Reshaping a nanobody against a GP-PDE domain-containing protein

The nanobody described here covers a patchwork of loops and helices on its target, a GP-PDE domain-containing protein. One loop offers a tyrosine followed by several small residues, and another mixes aromatic rings with acidic side chains. Nearby helices add both nonpolar and polar surface.

Target sequence: MNRLRMTPQTARIAGHRGYSTAAPENTLAAFRMARDVGGKGVTCETDLALTKDGEMVLIHDKTVDRTTNGRGLVRNMTYSEIAQLDAGSWFDEAFAGERIPRLREALDLAEELDIIYQLELKIYDQNNIIFSKLREMIDELNCSHRLQFSSFDFVQLKAVKEAIPEVPTVGLSHSRLIEPGAVALEANMDAMNLEIQHFASGEAHQLHKDGIAVFLHVPRPELLESLKTYGIDVEAQVVSWARSLLFLPQTRSRKKNHLPTGSIL

Starting nanobody: QWQLVESGGGLVQAGGSLRLSCTASGFGYIPAQMGWYRQTAGNEREWVAFIVEEGIAYYADSVKGRFTISRDNAKNTVYLQMNSLKPEDTAVYYCATRDDDEPRHKSWGQGTPVTVSS

This is the structural model for those sequences.
């Protein structure tokens, strides 16, 4: 069983819903801004939803209420209705006219600007529909190198790896797992995203020995200084908008200071 | 919350220049975004420019090429260099920063008035 290698060139800085501290989350503007700052190959985390009529769009909540001028459940709205919504003004007038993007529009942007999306799969009861639509879009656009799939549902993640094996998969967990390596291998994951507050260097290095990349989830910006204090070696510059950082494999030439097991951040 | 102190406003002739500054305090880290907004009487505040921690700047179309925003992260200070001023630039200029945990919420300065005479 071969792992897809995730490296700094293929998994740079995961911006949560784009540069969401400075632009409206999950919009093309937020992705452009992440690219402006993070450079070629920047990874942007984003969230997949389906409209009533089956269009794949990017939005975090089940409703449109928090991040648009509209109301209602995404799954109860057609794409024509979704497309009318202003997804920028809730954040700032500077972004008036931003829209909820279709996944296709975001992938077109990624091809233009050299962006990678870590696409969170969070519709757990429609795998056949979602995987078929993703398969078709990837085949049409030849865009597998622009995607990673993440999920809190490891059964779903195993299934999407079987359906679309050329796209890297990333396991998400808020819990510290007793056997993270065994879980990742069973689901054929390429990476796990671990909470920085649960970070244990021995566990992370064991994941690396099993061929599993490690992302560190940083839920609050003040926790970013912990990376420097403990000498945790992550890809690229630590930035205030990043929420998932690639933890680099240990080499003979790197200096390491690690958070103690069970540290509270 | 952030506390913001603006300075540098005043009266200037059309075609002239002013430099605004704003210093932020209140947290032990650098704000992710600092920016300038302006407001004329009876109207909503209008975005002018912002700059992110990494130094990339963004401008409203009405000020591109005339205004330059910059920041000194060591001092938590943002500057707005306003050149080729027009009477339409007359407004109260407000400094703002965003909360990193809730970015739609901004902390505002008191405002500094700018008057551009024709």
């Amino acid at each position: 069983m071969n792992r897809l290698r995730m490296t700094p060139q293929t998994a740079r800085i995961a911006g949560h819903r784009g540069y969401s501290t400075a632009a409206p989350e999950n919009t093309l503007a937020a992705f452009r801004m992440a690219r402006d700052v993070g450079g070629k190959g920047v990874t942007c985390e984003t969230d997949l939803a389906l409209t009533k009529d089956g269009e794949m769009v990017l939005i975090h909540d089940k409703t449109v209420d928090r991040t648009t001028n509209g109301r209602g459940l995404v799954r109860n709205m057609t794409y024509s209705e979704i497309a009318q919504l202003d997804a920028g003004s809730w954040f700032d007038e500077a972004f008036a006219g931003e829209r909820i993007p279709r996944l296709r529009e975001a992938l077109d942007l990624a091809e233009e600007l050299d962006i990678i999306y870590q696409l969170e799969l969070k519709i757990y009861d429609q795998n056949n529909i979602i995987f078929s639509k993703l398969r078709e879009m990837i085949d049409e656009l030849n865009c597998s190198h622009r995607l990673q799939f993440s999920s809190f549902d490891f059964v779903q993640l195993k299934a999407v790896k079987e359906a679309i094996p050329e796209v890297p998969t990333v396991g998400l967990s808020h819990s510290r797992l007793i056997e993270p390596g065994a879980v990742a291998l069973e689901a054929n994951m390429d990476a796990m995203n671990l909470e920085i507050q649960h970070f244990a260097s021995g566990e992370a290095h064991q994941l690396h020995k099993d061929g599993i990349a490690v992302f560190l989830h940083v839920p609050r910006p003040e926790l970013l200084e912990s990376l420097k204090t403990y000498g945790i070696d992550v890809e690229a510059q630590v930035v205030s908008w990043a929420r998932s950082l690639l933890f680099l494999p240990q080499t003979r030439s790197r200096k390491k200071n690690h958070l103690p097991t069970g540290s509270i951040l | 919350q952030w506390q913001l102190v603006e300075s540098g406003g005043g009266l200037v002739q059309a075609g002239g220049s002013l430099r605004l500054s704003c210093t932020a305090s209140g947290f032990g880290y650098i704000p992710a975004q600092m920016g300038w907004y302006r407001q004329t009487a009876g109207n909503e505040r209008e975005w002018v420019a912002f700059i992110v921690e990494e130094g990339i700047a963004y401008y409203a179309d009405s000020v591109k090429g005339r205004f330059t925003i910059s920041r000194d992260n060591a001092k938590n200070t943002v500057y707005l260099q306003m050149n080729s001023l027009k009477p339409e630039d007359t407004a109260v200029y407000y400094c703002a920063t965003r909360d990193d945990d809730e970015p739609r919420h901004k902390s505002w300065g008191q405002g500094t008035p700018v008057t551009v005479s024709s």

Residues are numbered sequentially along each chain, without an antibody numbering scheme. At the outset, the binder's CDR2 lies against target Y19, M33, D36 and V37, while CDR3 and part of the framework meet the target loop from W90 to F95. All structures and effects on binding come from computer prediction, not laboratory measurement. Each variant is built on the best design so far and compared with it.

1. The predicted effect of F50D with R104K is much weaker binding. Before the swaps, binder F50 rests on target M33 and F95, and binder R104 on target W90. The variant has no reliable pose. Putting a charge against nonpolar side chains is a plausible cause, but the two swaps cannot be separated. Neither is kept.

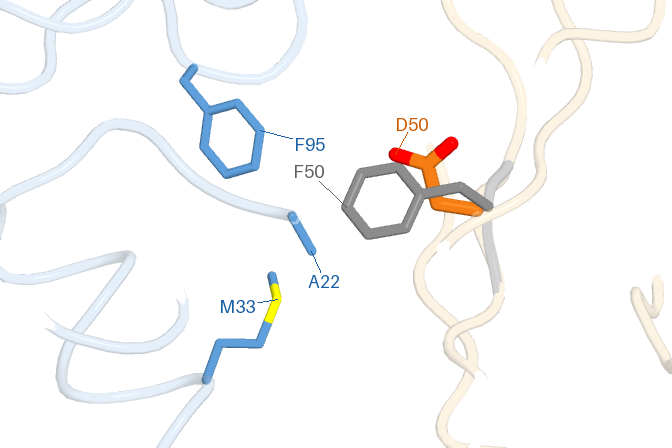
F50D overlaid on the earlier pose near target A22, M33 and F95, with the old side chain gray, the new one orange and target residues blue. The close-ups each come from a single predicted structure, whose polar contacts are dashed; the discussion ignores those that don't recur across predictions.

2. With A32Y and R98G, predicted affinity falls far below that of the starting design. Binder A32 only grazes target Y19, T21 and S240, while binder R98 hydrogen-bonds to the backbone of target F91 and forms a salt bridge with D92. No convincing complex emerges, perhaps because of tyrosine's bulk, the missing arginine or both. The pair is dropped.

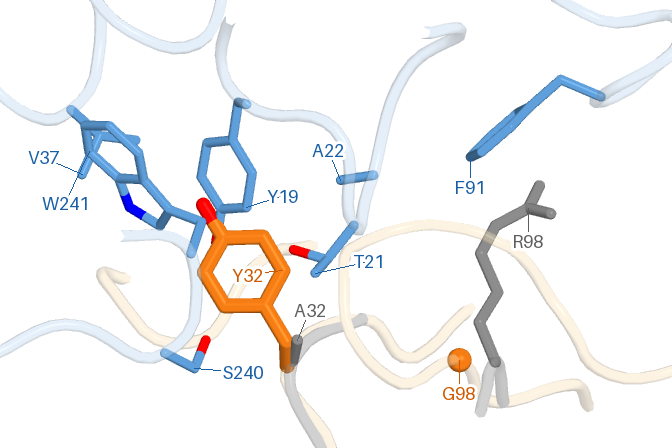
A32Y and R98G overlaid on the earlier pose, with target residues including Y19, T21, F91 and S240.

3. The interface with E54D is predicted to be far worse. Binder E54 hydrogen-bonds to target Y19 and W241 and leans on Y19 and V37, whereas the aspartate variant cannot be placed with confidence. The charge is the same and the side chain is one carbon shorter, which suggests that reach matters. E54 stays.

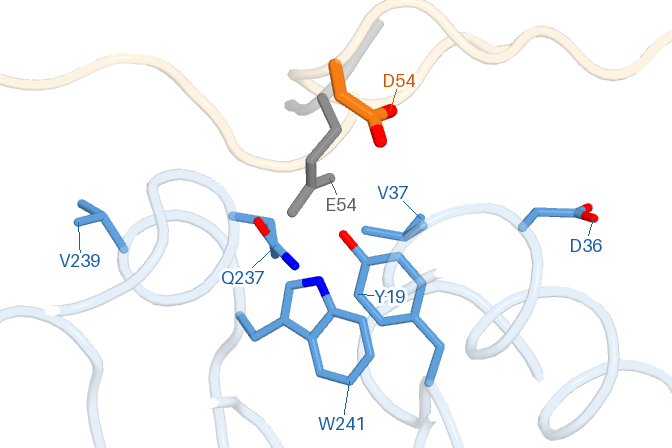
E54D among target residues including Y19, V37 and W241.

4. K106S makes predicted binding much weaker. In CDR3, binder K106 forms a salt bridge with target D92, which a short, neutral serine cannot replace. That loss may be why the pose becomes uncertain. The starting design remains the best so far.

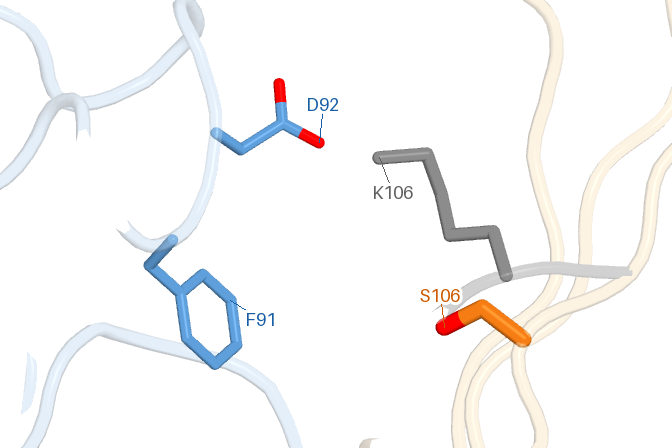
K106S overlaid on the earlier pose beside target F91 and D92.

5. The expected effect of A32V is stronger binding. Where alanine hardly reaches the target from CDR1, valine settles against target Y19 and T21. Its extra methyl groups seem to fill spare room, outweighing the packing lost between binder Q33 and target A22 and between binder P103 and target F91. A32V is carried forward.

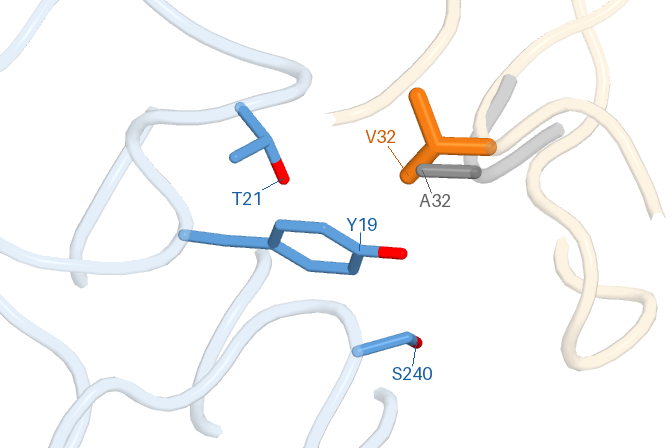
A32V beside target Y19, T21 and S240.

6. With I56H, predicted affinity stays about level with the best design so far. Binder I56 touches target V37, and histidine keeps that contact while also resting on target D36 and hydrogen-bonding to its backbone. Meanwhile, target S240 gains a contact with binder V32 and loses its hydrogen bond to binder E53. These changes may cancel out, and the swap is not adopted.

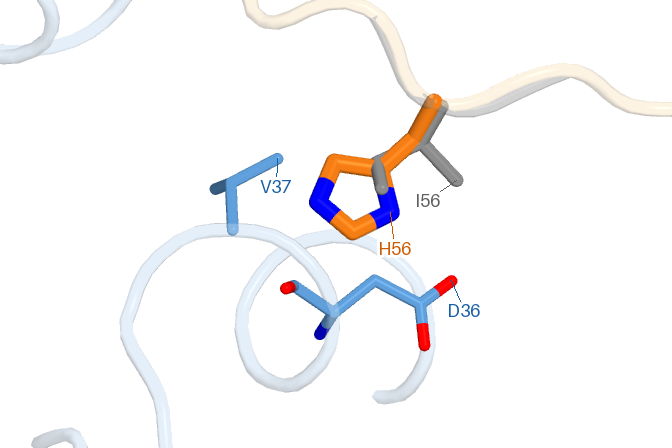
I56H beside target D36 and V37.

7. The modelled interface with V32L and V52F is far worse. Both binder valines sit against target Y19, and V32 also meets target T21. Enlarging them together leaves no dependable pose. Crowding around Y19 is a reasonable guess, though either swap could be responsible. Both valines stay.

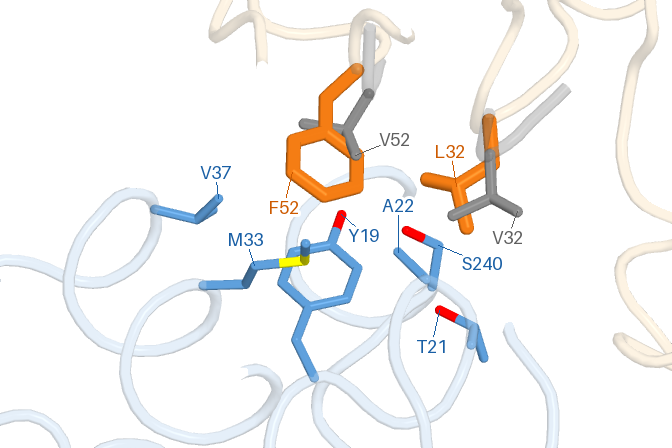
V32L and V52F near target residues including Y19, T21 and M33.

8. Together, I56V and D101Y make predicted binding stronger. Binder position 56 goes from touching target V37 to touching both D36 and V37. Binder D101 has no stable partner, but tyrosine there lies against target R220 and P221. That swap also removes a negative charge that sits near target E222 in the starting design. Elsewhere, binder E54 picks up target Q237. Neither swap can claim the gain alone, and both are carried forward.

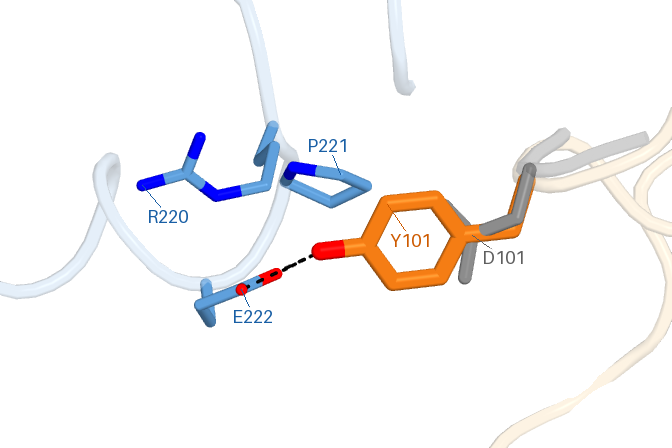
D101Y beside target R220, P221 and E222.

9. With R98Y, expected affinity drops sharply. Binder R98 lies along target F91 and D92 and pairs with the charge of D92. Tyrosine still touches D92 and hydrogen-bonds to it, but gives up F91 and the salt bridge. The binder also shifts, losing contacts with target T21, D36 and Q237. A neutral hydrogen bond appears to be a poor substitute, so R98 stays.

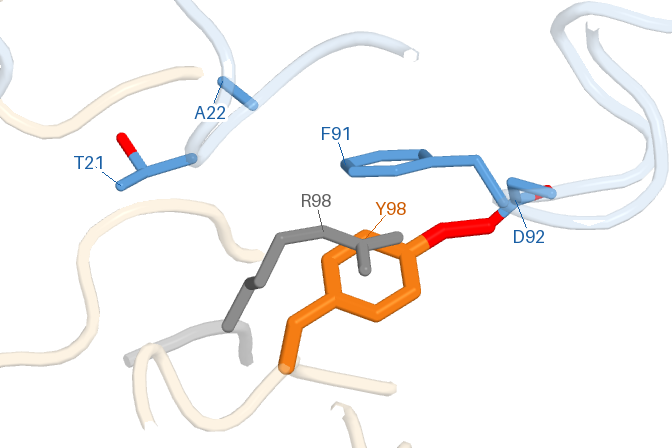
R98Y with target T21, A22, F91 and D92.

10. The interface with V52W and K106Y is expected to be much poorer than that of the best design so far. Binder V52 fits against target Y19, and binder K106 now forms salt bridges with target D92 and E93. The variant finds no trustworthy pose, which could reflect too much bulk at 52, the lost charge at 106 or both. It is set aside.

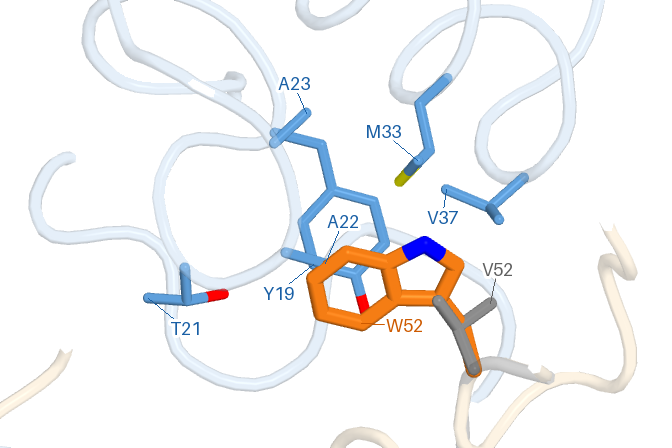
V52W overlaid on the earlier pose, with target residues including Y19, M33 and V37.

11. Y101N makes little difference to predicted binding. The binder's tyrosine contacts target R220 and P221, while asparagine holds on to nothing consistently. The ring therefore seems dispensable, and the gain in variant 8 may owe more to removing the aspartate or to I56V. Y101 is retained.

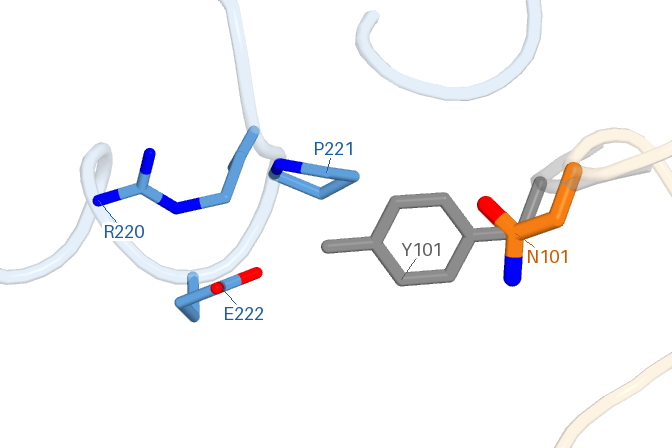
Y101N beside target R220, P221 and E222.

12. The computed effect of V32M is weaker binding. In the best design so far, binder V32 rests on target Y19. Methionine contacts target T21 and S240 instead, and binder E54 loses touch with target Q237. A compact, branched side chain seems to fit beside Y19 better than a long, flexible one. V32 stays.

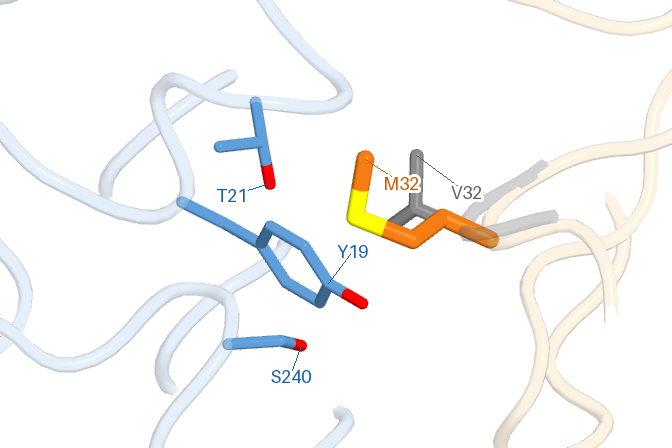
V32M beside target Y19, T21 and S240.

13. With R98W, predicted affinity is greatly diminished. Tryptophan touches target F91 and D92 as arginine does, but forms no salt bridge. Binder E54 also parts from target Q237, and binder P103 from target T21. Covering the same residues is apparently not enough without the charge, and the swap is dropped.

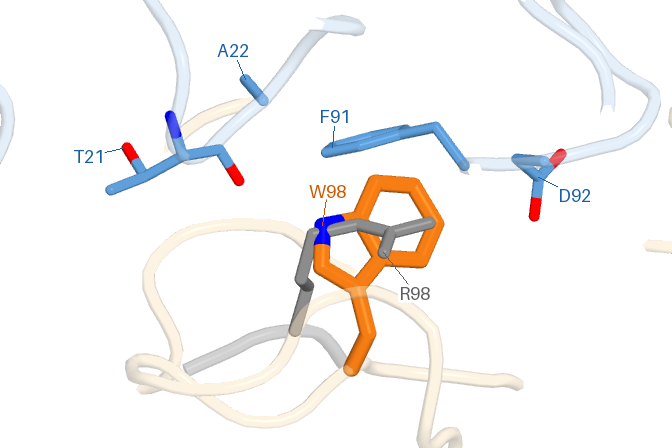
R98W with target T21, A22, F91 and D92.

14. The interface with R98K is predicted to be worse. Lysine preserves the packing against target F91 and D92 and the salt bridge, and it hydrogen-bonds to the F91 backbone, so local contacts do not explain the decline. The binder does shift, however, losing contacts with target T21 and Q237. The shorter side chain may reach its partners at a cost elsewhere. Arginine is kept.

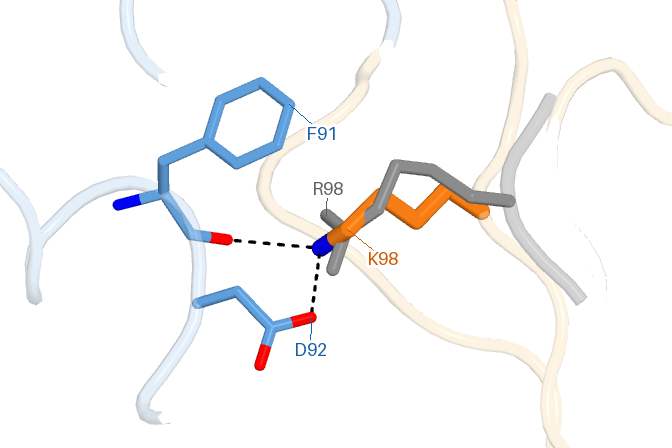
R98K beside target F91 and D92, with the old binder overlaid on the new pose.

15. E53H leaves predicted binding about the same. Binder E53 hydrogen-bonds to target S240, whereas histidine leans on target Q237. The even trade suggests that neither the acid nor its hydrogen bond is essential. The best design so far is unchanged.

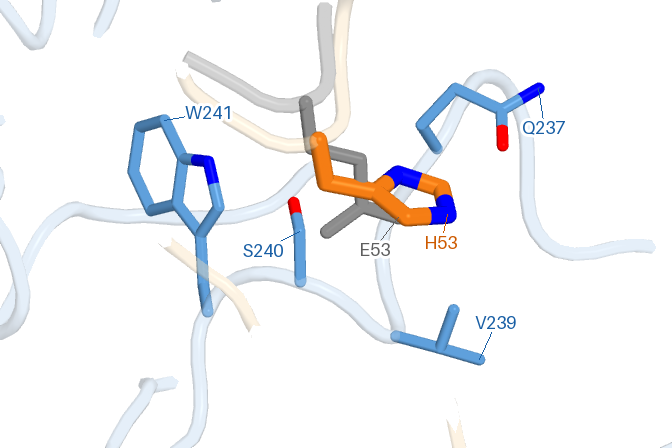
E53H near target Q237, V239, S240 and W241.

16. The predicted effect of E53I is stronger binding. The binder's hydrogen bond to target S240 gives way to packing against that same serine. Glutamate pays a price for shedding water at an interface, and isoleucine may cover this spot more cheaply. E53I is carried forward.

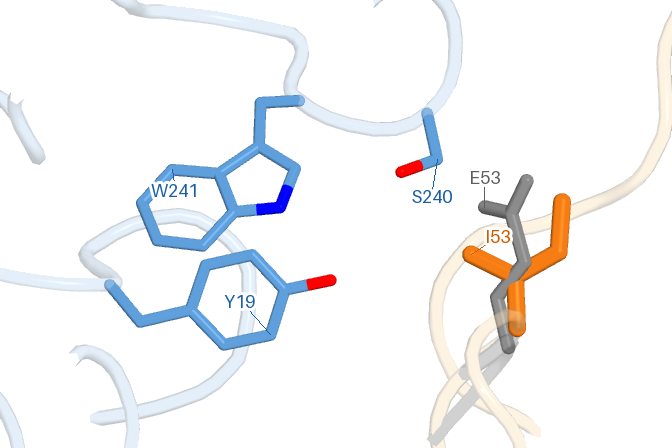
E53I near target Y19, S240 and W241.

17. With R98G alone, expected affinity is lower than in the best design so far. Glycine loses all of arginine's contacts with target F91 and D92, and binder I53 comes away from target S240. New packing by binder F50, V56 and K106, on target A94, V37 and D92 respectively, may soften the loss. R98 stays.

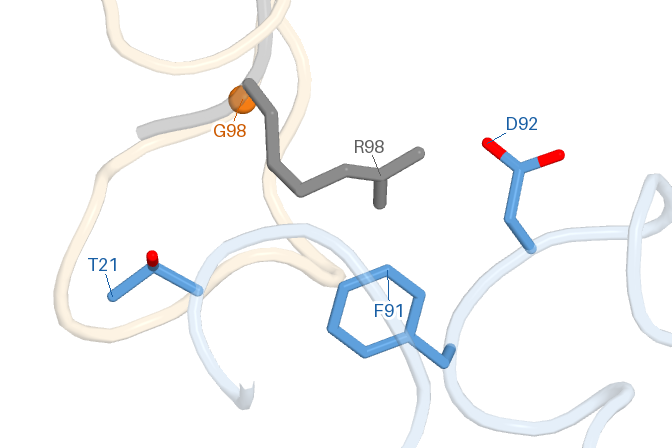
R98G with target T21, F91 and D92.

The best design overall is variant 16, which carries A32V, E53I, I56V and D101Y. It has a confidently modelled interface and is predicted to bind far better than the starting nanobody.

Final sequence: QWQLVESGGGLVQAGGSLRLSCTASGFGYIPVQMGWYRQTAGNEREWVAFIVIEGVAYYADSVKGRFTISRDNAKNTVYLQMNSLKPEDTAVYYCATRDDYEPRHKSWGQGTPVTVSS

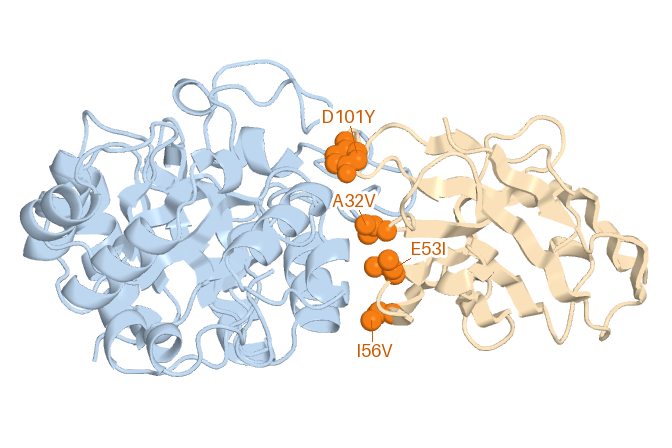
The final complex, with the target pale blue, the binder pale orange and the side chains that differ from the start as orange spheres.

So what does this target want from a binder? The predictions favor positive charge facing target D92, supplied by binder R98 and K106 alongside a hydrogen bond from framework Y37. At binder position 98, arginine beats lysine and glycine, and it beats tyrosine and tryptophan by a wide margin. At position 54, glutamate is strongly preferred to aspartate, probably because it can reach target Y19 and W241.

Around target Y19 and S240, the predictions favor modest, branched, nonpolar side chains: valine at binder position 32 and isoleucine at 53. Binder F50, against target M33 and F95, and binder V52, against target Y19, look worth keeping, although they are only changed in paired swaps. Binder positions 56 and 101 are more forgiving. The things to avoid are removing positive charge near target D92, shortening the binder's acid at 54, and putting long or bulky side chains next to target Y19.